# Substitutions in a nanobody directed at a bacterial ABM domain-containing protein

The target is an ABM domain-containing protein from bacteria. Its binding site comprises a helical face, a strand and the loop between them, with a second loop at the edge. The binder is a nanobody (VHH). All structures and binding effects are computational predictions, not experimental measurements.

Target sequence: MSGISKTVVSLQPGKMEEVTKFIDTQAHLVTELEGIIGFAVAVTGTDEVTIIGVYENTKSAEAASATVQKVFSEMAPLMAAPPDRGVYSGVWFGK

Starting binder sequence: EVQLVESGGGLVQPGGSLRLSCAASGFTVSDYFVGWFRQAPGQEREFVALIHAGDGNTDYEDSAKGRFTISRDNAKNTVYLQMNSLKPEDTGVYFCAAFRFRPGSPRSEFYWGQGTQVTVSS

Folding the sequences together gives this model.
Amino acid sequence: MSGISKTVVSLQPGKMEEVTKFIDTQAHLVTELEGIIGFAVAVTGTDEVTIIGVYENTKSAEAASATVQKVFSEMAPLMAAPPDRGVYSGVWFGK
Amino acid sequence: EVQLVESGGGLVQPGGSLRLSCAASGFTVSDYFVGWFRQAPGQEREFVALIHAGDGNTDYEDSAKGRFTISRDNAKNTVYLQMNSLKPEDTGVYFCAAFRFRPGSPRSEFYWGQGTQVTVSS
């Protein structure tokens, strides 16, 4: 079973473009986090993004918490609330 | 039970000062990222200041830099926001929030206080 992280981020109004540019600067994490397979970012509301991380297992996804927390702390000026992160067991299908 | 309780709000004149407190119970405040957010009437909530778990590094929104200081007293399990040179645009309800992504845990933790009113009027 793969580890799937889901992080919901509430944004301050009008900050979507700035947040997505910041998230683009974090693409390097797909080569740096242990056990990571990839990330996806979805716009899930007017002022909300959801970040899905795919990891080899749930332990890798949970172990990434310290690094991921530092990344979200840099976004704090753009957020309207603390990020809400969960790690789940799951499957993913790549080509 | 986990609880964040804000205090120290009030009415002040422009240029005045207030010190807000965020007293935590049910957890050790230095293990969490703790921030202040404010919401003016008819506005969305906005970030004010953050103090980092552990190392105590701080971040501020642009208009707060040089006027506001966030700090932590571990013995009292309390985070403070010292607000100086207050302006009418600083008026709002100030909320304390704490969050932590615990290594080895499948769920983040986050908590909100109920808020304290700050009014800056000329």

Numbering is sequential along each chain and follows no antibody scheme. Each round makes a substitution in the current lead, initially the starting binder.

1. With G104Y, the binder is predicted to grip the target less well. Gly104, in CDR3, only grazes target Glu62, and the tyrosine variant cannot be placed reliably on the target. The loop may lack room for a ring or need glycine's backbone freedom. Glycine stays.

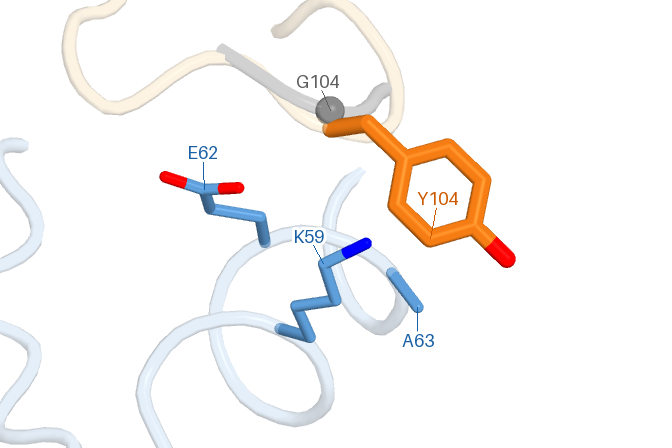
G104Y near target Lys59, Glu62 and Ala63, with the old side chain gray, the new one orange and target residues blue. These views use one predicted model apiece and draw its polar contacts as dashes; the discussion ignores those that don't recur across predictions.

2. Binding is assessed for the D55E variant, which is predicted to bind about as strongly as the current lead. Asp55 in CDR2 brushes target Lys70, and the longer glutamate makes no lasting contact. Despite the opposite charges, this pairing seems to matter little, and aspartate stays.

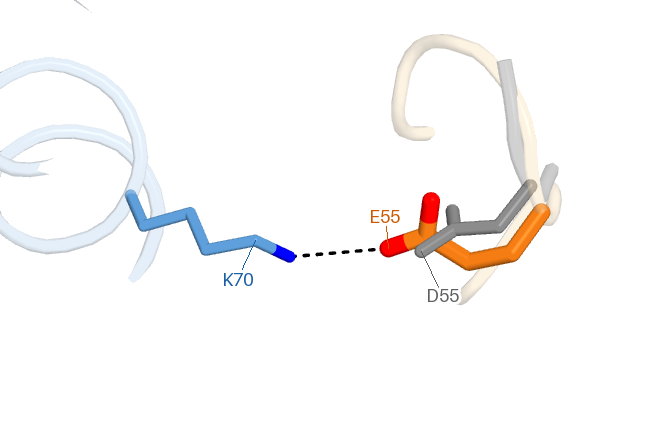
D55E beside target Lys70.

3. Set against the current lead, the F110W variant has weaker computed binding. Phe110 in CDR3 rests on target Pro82 and Asp84, whereas tryptophan yields no dependable model of the complex. The larger indole may not fit where the target loop meets the strand. Phenylalanine stays.

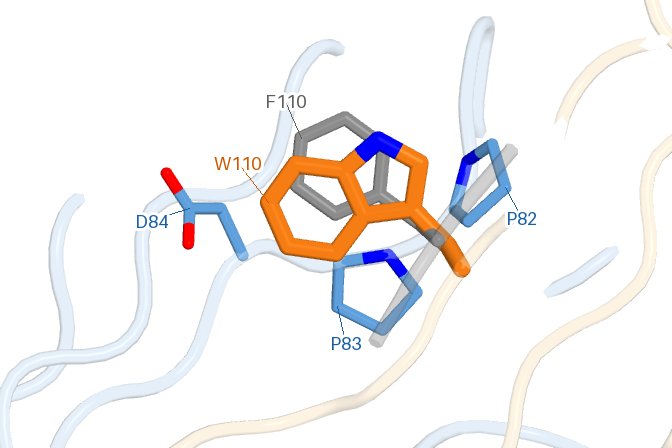
F110W with target Pro82, Pro83 and Asp84.

4. With F101M, the binder is predicted to grip the target better. Both side chains lie among target Ser65, Val68, Gln69, Phe72, Pro83 and Arg85, with a backbone hydrogen bond to Gln69. Flexible methionine may settle between helix and strand more easily than a rigid ring, and binder Gly104 gains a backbone hydrogen bond with target Glu62. This CDR3 substitution is carried forward.

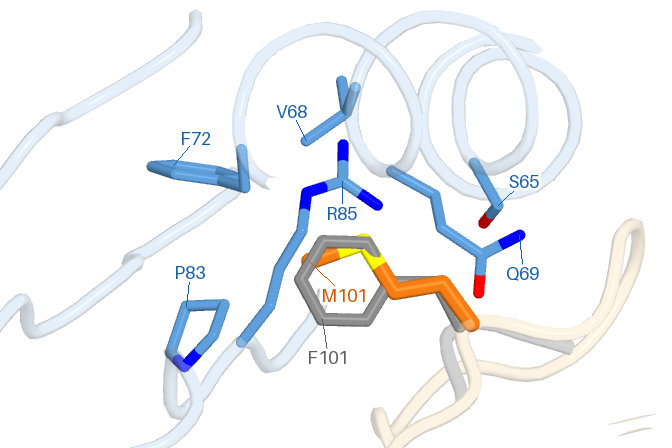
F101M among target Ser65, Val68, Gln69, Phe72, Pro83 and Arg85.

5. Assessed for binding, the M101V variant is predicted to bind far less strongly than the current lead. Methionine spans the target's helix and strand, while the valine variant has no reliable placement. Valine is also hydrophobic, but is probably too short and branched to fill this pocket. Methionine stays.

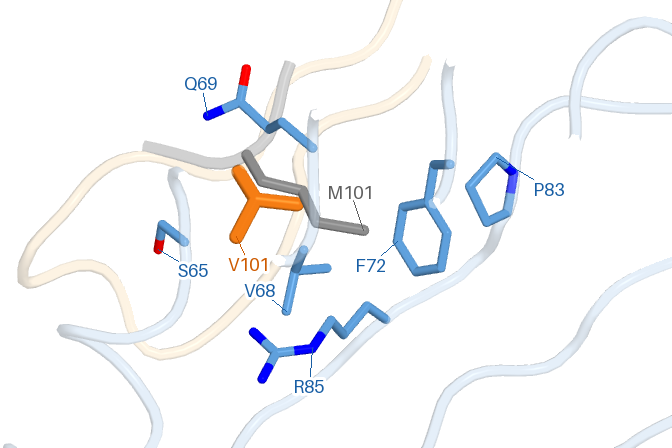
M101V with target residues including Val68, Phe72 and Pro83.

6. Compared with the current lead, the F99W variant is modelled as binding tighter. Phe99 in CDR3 contacts target Gln69, Pro82 and Pro83, and tryptophan keeps only the prolines in this model. The contacts alone do not explain the gain, though a broader aromatic face may cover the proline rings better. F99W joins the lead.

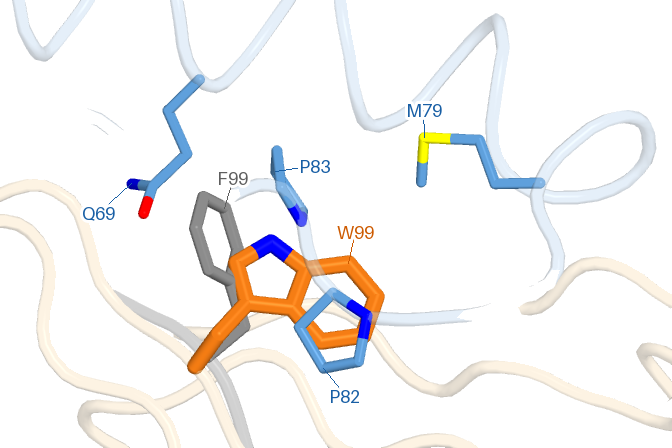
F99W with target Gln69, Met79, Pro82 and Pro83.

7. With M101Y, the predicted grip on the target is far worse. Tyrosine keeps methionine's contacts and adds a hydrogen bond to the backbone of target Pro83, while binder Arg107 loses its bond to target Tyr88. The new bond may not repay the cost of fitting a rigid ring and polar hydroxyl into a largely nonpolar pocket. Methionine stays.

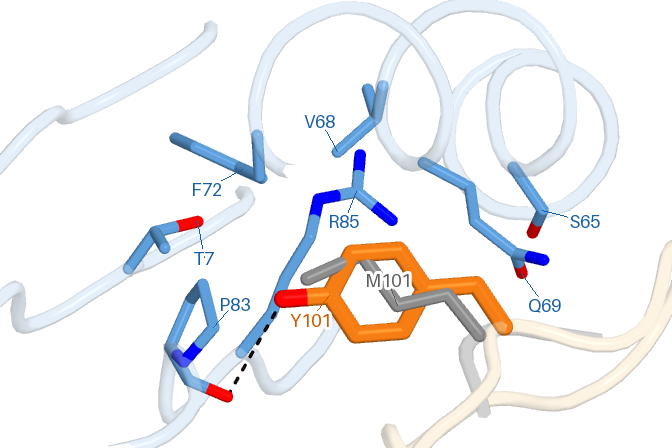
M101Y with target residues including Thr7, Phe72 and Pro83.

8. Binding is assessed for the G104P variant, which is expected to bind far less strongly than the current lead. Glycine's backbone hydrogen bond with target Glu62 disappears, and no stable contact replaces it. Proline lacks an amide hydrogen and restricts the backbone, either of which could be responsible. Glycine stays.

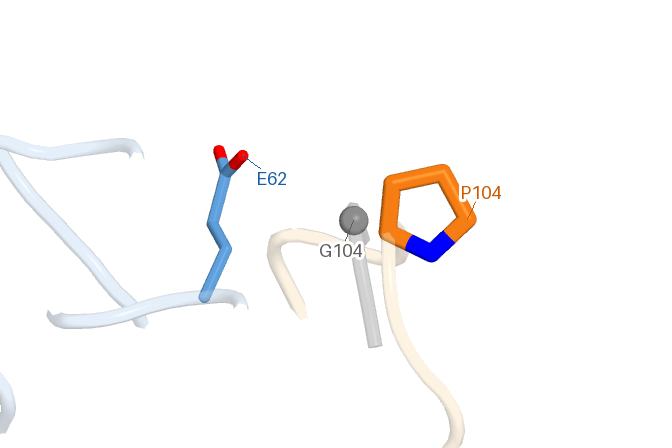
G104P beside target Glu62.

9. The R102M variant and the current lead are predicted to bind about the same. Arg102 in CDR3 skims target Glu62 and Ser65, while methionine makes a backbone hydrogen bond to Ser65. That bond needs no particular side chain, and the positive charge appears dispensable. The substitution is not kept.

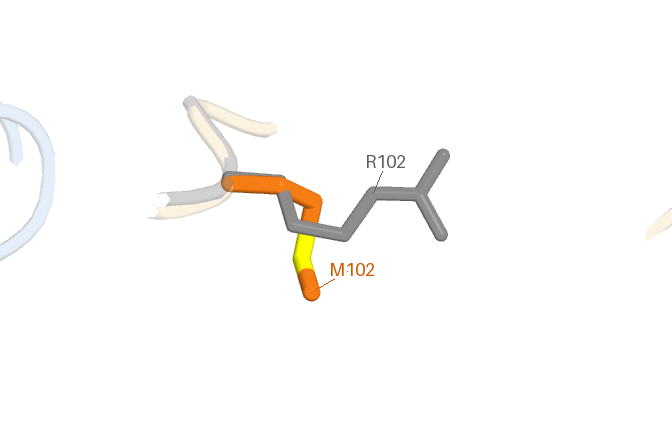
R102M, with no target residue near enough to draw.

10. With S105I, the binder is predicted to grip the target about as well. Either residue at this CDR3 position only brushes target Glu62 and Ser65, so isoleucine probably has little surface to bury. Binder Arg107 loses its hydrogen bond to target Tyr88 at no evident cost. Serine stays.

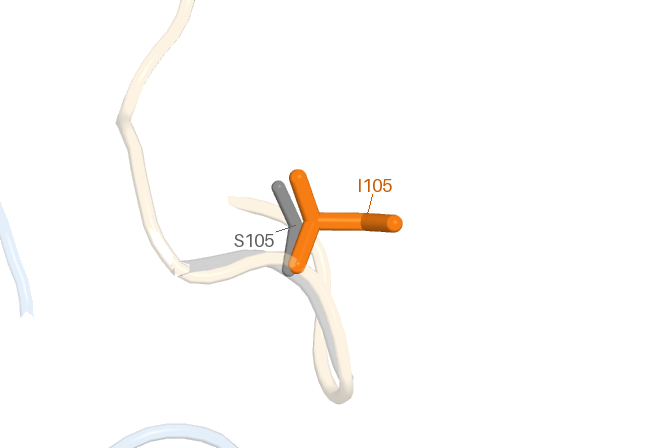
S105I, with no target residue within drawing distance.

11. Assessed for binding, the R100Y variant is predicted to bind more strongly than the current lead. Arg100 in CDR3 scarcely reaches target Gln69, whereas tyrosine lies against it. Binder Pro103 also gains contact with target Ala66, although Met101 loses contact with target Ser65. A flat ring may suit this helical surface better than a mobile, charged chain. R100Y is carried forward.

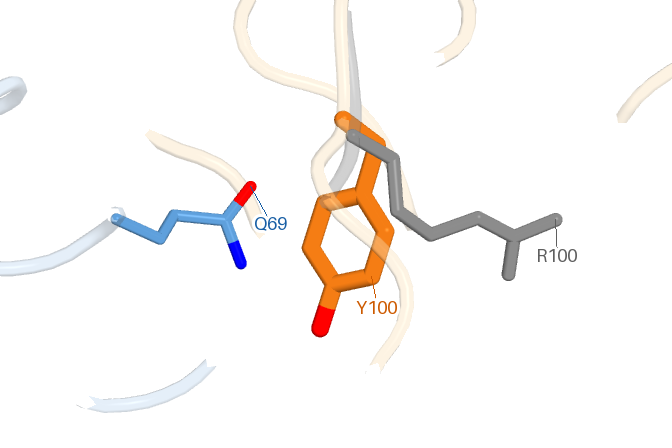
R100Y beside target Gln69.

12. Against the current lead, the G104R variant has weaker modelled binding. Arginine forms no salt bridge with target Glu62, and glycine's backbone hydrogen bond gives way to a glancing contact. Binder Pro103 also leaves target Ala66. Together with the tyrosine and proline results, this suggests that the loop depends on glycine, which stays.

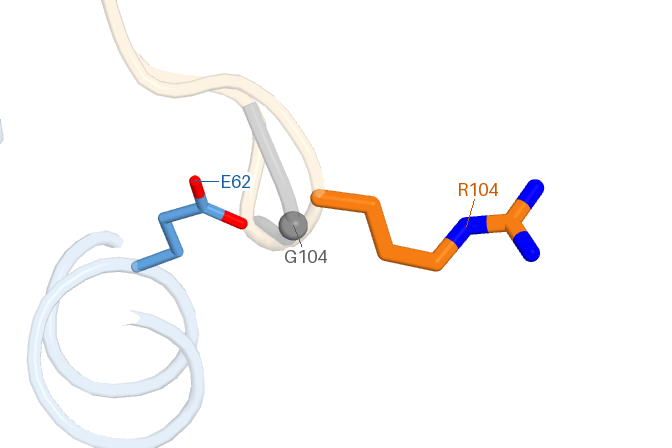
G104R beside target Glu62.

13. With A97Y, the binder is expected to grip the target better. Both residues, at the base of CDR3, contact target Pro82. New contacts appear elsewhere, as binder Phe37, His52 and Trp99 meet target Met79, Ser73 and Gln69, respectively. The ring may fill space left by alanine and seat the surrounding surface more closely. A97Y joins the lead.

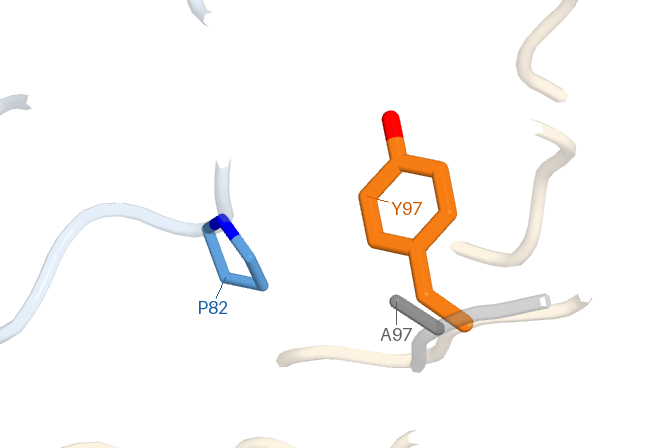
A97Y beside target Pro82.

14. Binding is assessed for the F33T variant, which is predicted to bind less strongly than the current lead. Phe33 in CDR1 lies on target Gln69 and Ser73, and threonine hydrogen-bonds to both instead. Binder Leu50, His52 and Trp99 gain interactions, but Tyr100 and Pro103 lose their packing against target Gln69 and Ala66. Aromatic coverage seems worth more here than polar pairing, and phenylalanine stays.

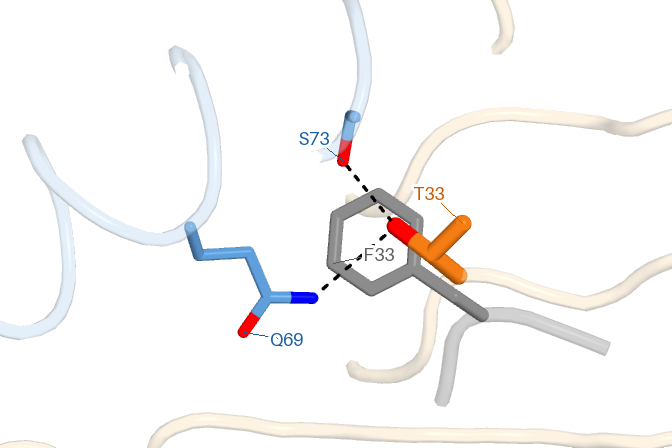
F33T with target Gln69 and Ser73.

15. The D59E variant and the current lead have about the same computed binding. Asp59 in CDR2 lightly touches target Ser73, Ala76 and Pro77, and the longer glutamate rests on Pro77. This peripheral contact apparently adds little, and aspartate stays.

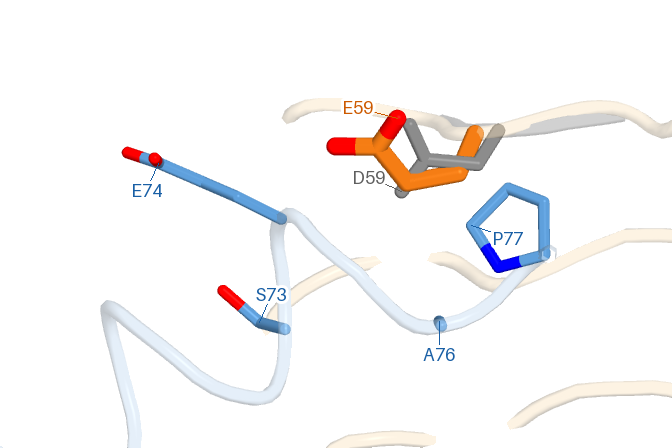
D59E with target Ser73, Glu74, Ala76 and Pro77.

16. With Y100F, the predicted grip on the target is about the same. Both rings lie against target Gln69, and binder Arg107 gains a contact with target Gly86. The hydroxyl therefore seems unnecessary, pointing to the ring as the useful part. Tyrosine stays.

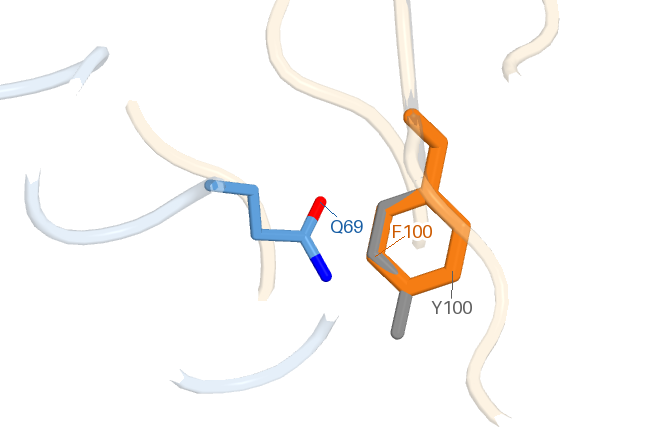
Y100F beside target Gln69.

17. Assessed for binding, the R107G variant is predicted to bind less strongly than the current lead. In this lead, Arg107 of CDR3 only skims target Arg85, Gly86 and Tyr88, and glycine still skims the first two. However, binder Met101 and Pro106 lose contact with target Ser65 and Glu62, respectively, suggesting that glycine loosens the loop. Arginine stays.

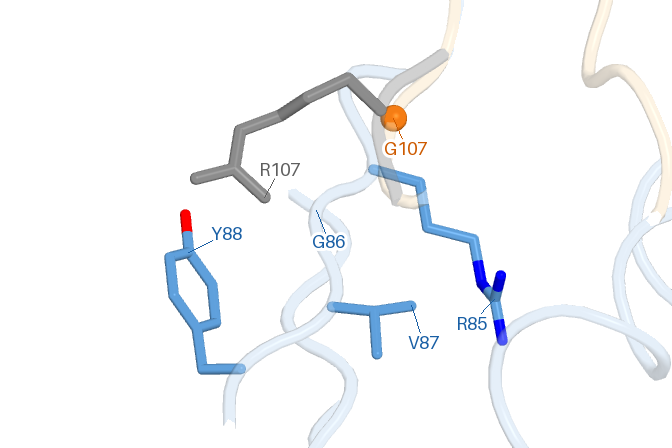
R107G with target Arg85, Gly86, Val87 and Tyr88.

The best design of the series is A97Y/F99W/R100Y/F101M. It is predicted to bind far better than the starting binder, and its interface is modelled with confidence.

Final binder sequence: EVQLVESGGGLVQPGGSLRLSCAASGFTVSDYFVGWFRQAPGQEREFVALIHAGDGNTDYEDSAKGRFTISRDNAKNTVYLQMNSLKPEDTGVYFCYAWYMRPGSPRSEFYWGQGTQVTVSS

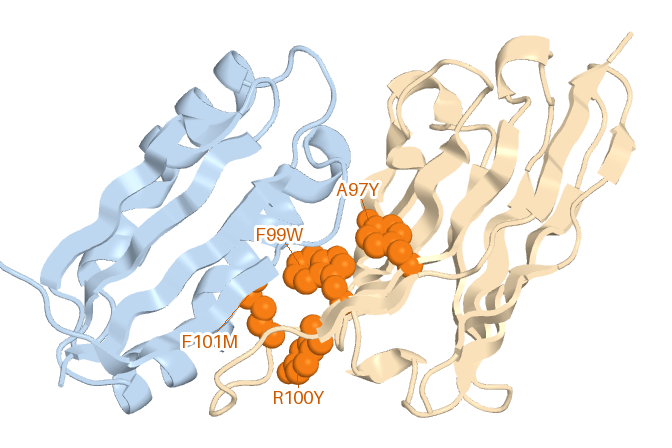
The final complex, with the target pale blue, the binder pale orange and side chains that differ from the start as orange spheres.

The predictions favor a binder that places a long, flexible, nonpolar side chain, Met101, between the target's helix and strand, with aromatic residues across the neighboring surface. Binder Tyr97, Trp99, Phe110 and Trp112 gather around target Pro82, while framework Phe37 and Phe47 cover the target stretch from Ala76 to Ala81. Even the polar target Gln69 is best served by rings, namely binder Phe33 and either tyrosine or phenylalanine at position 100. Binder Gly104, Pro106 and Ser108 secure CDR3 through backbone hydrogen bonds with target Glu62, Val87 and Arg85, respectively.

The predictions disfavor valine or a ring at binder position 101, tryptophan at 110, threonine at 33, glycine at 107 and every tested replacement of Gly104. The substitutions tried at 55, 59, 102 and 105 make little difference. Overall, the models reward well-fitted nonpolar packing and a preserved CDR3 backbone over additional side-chain hydrogen bonds.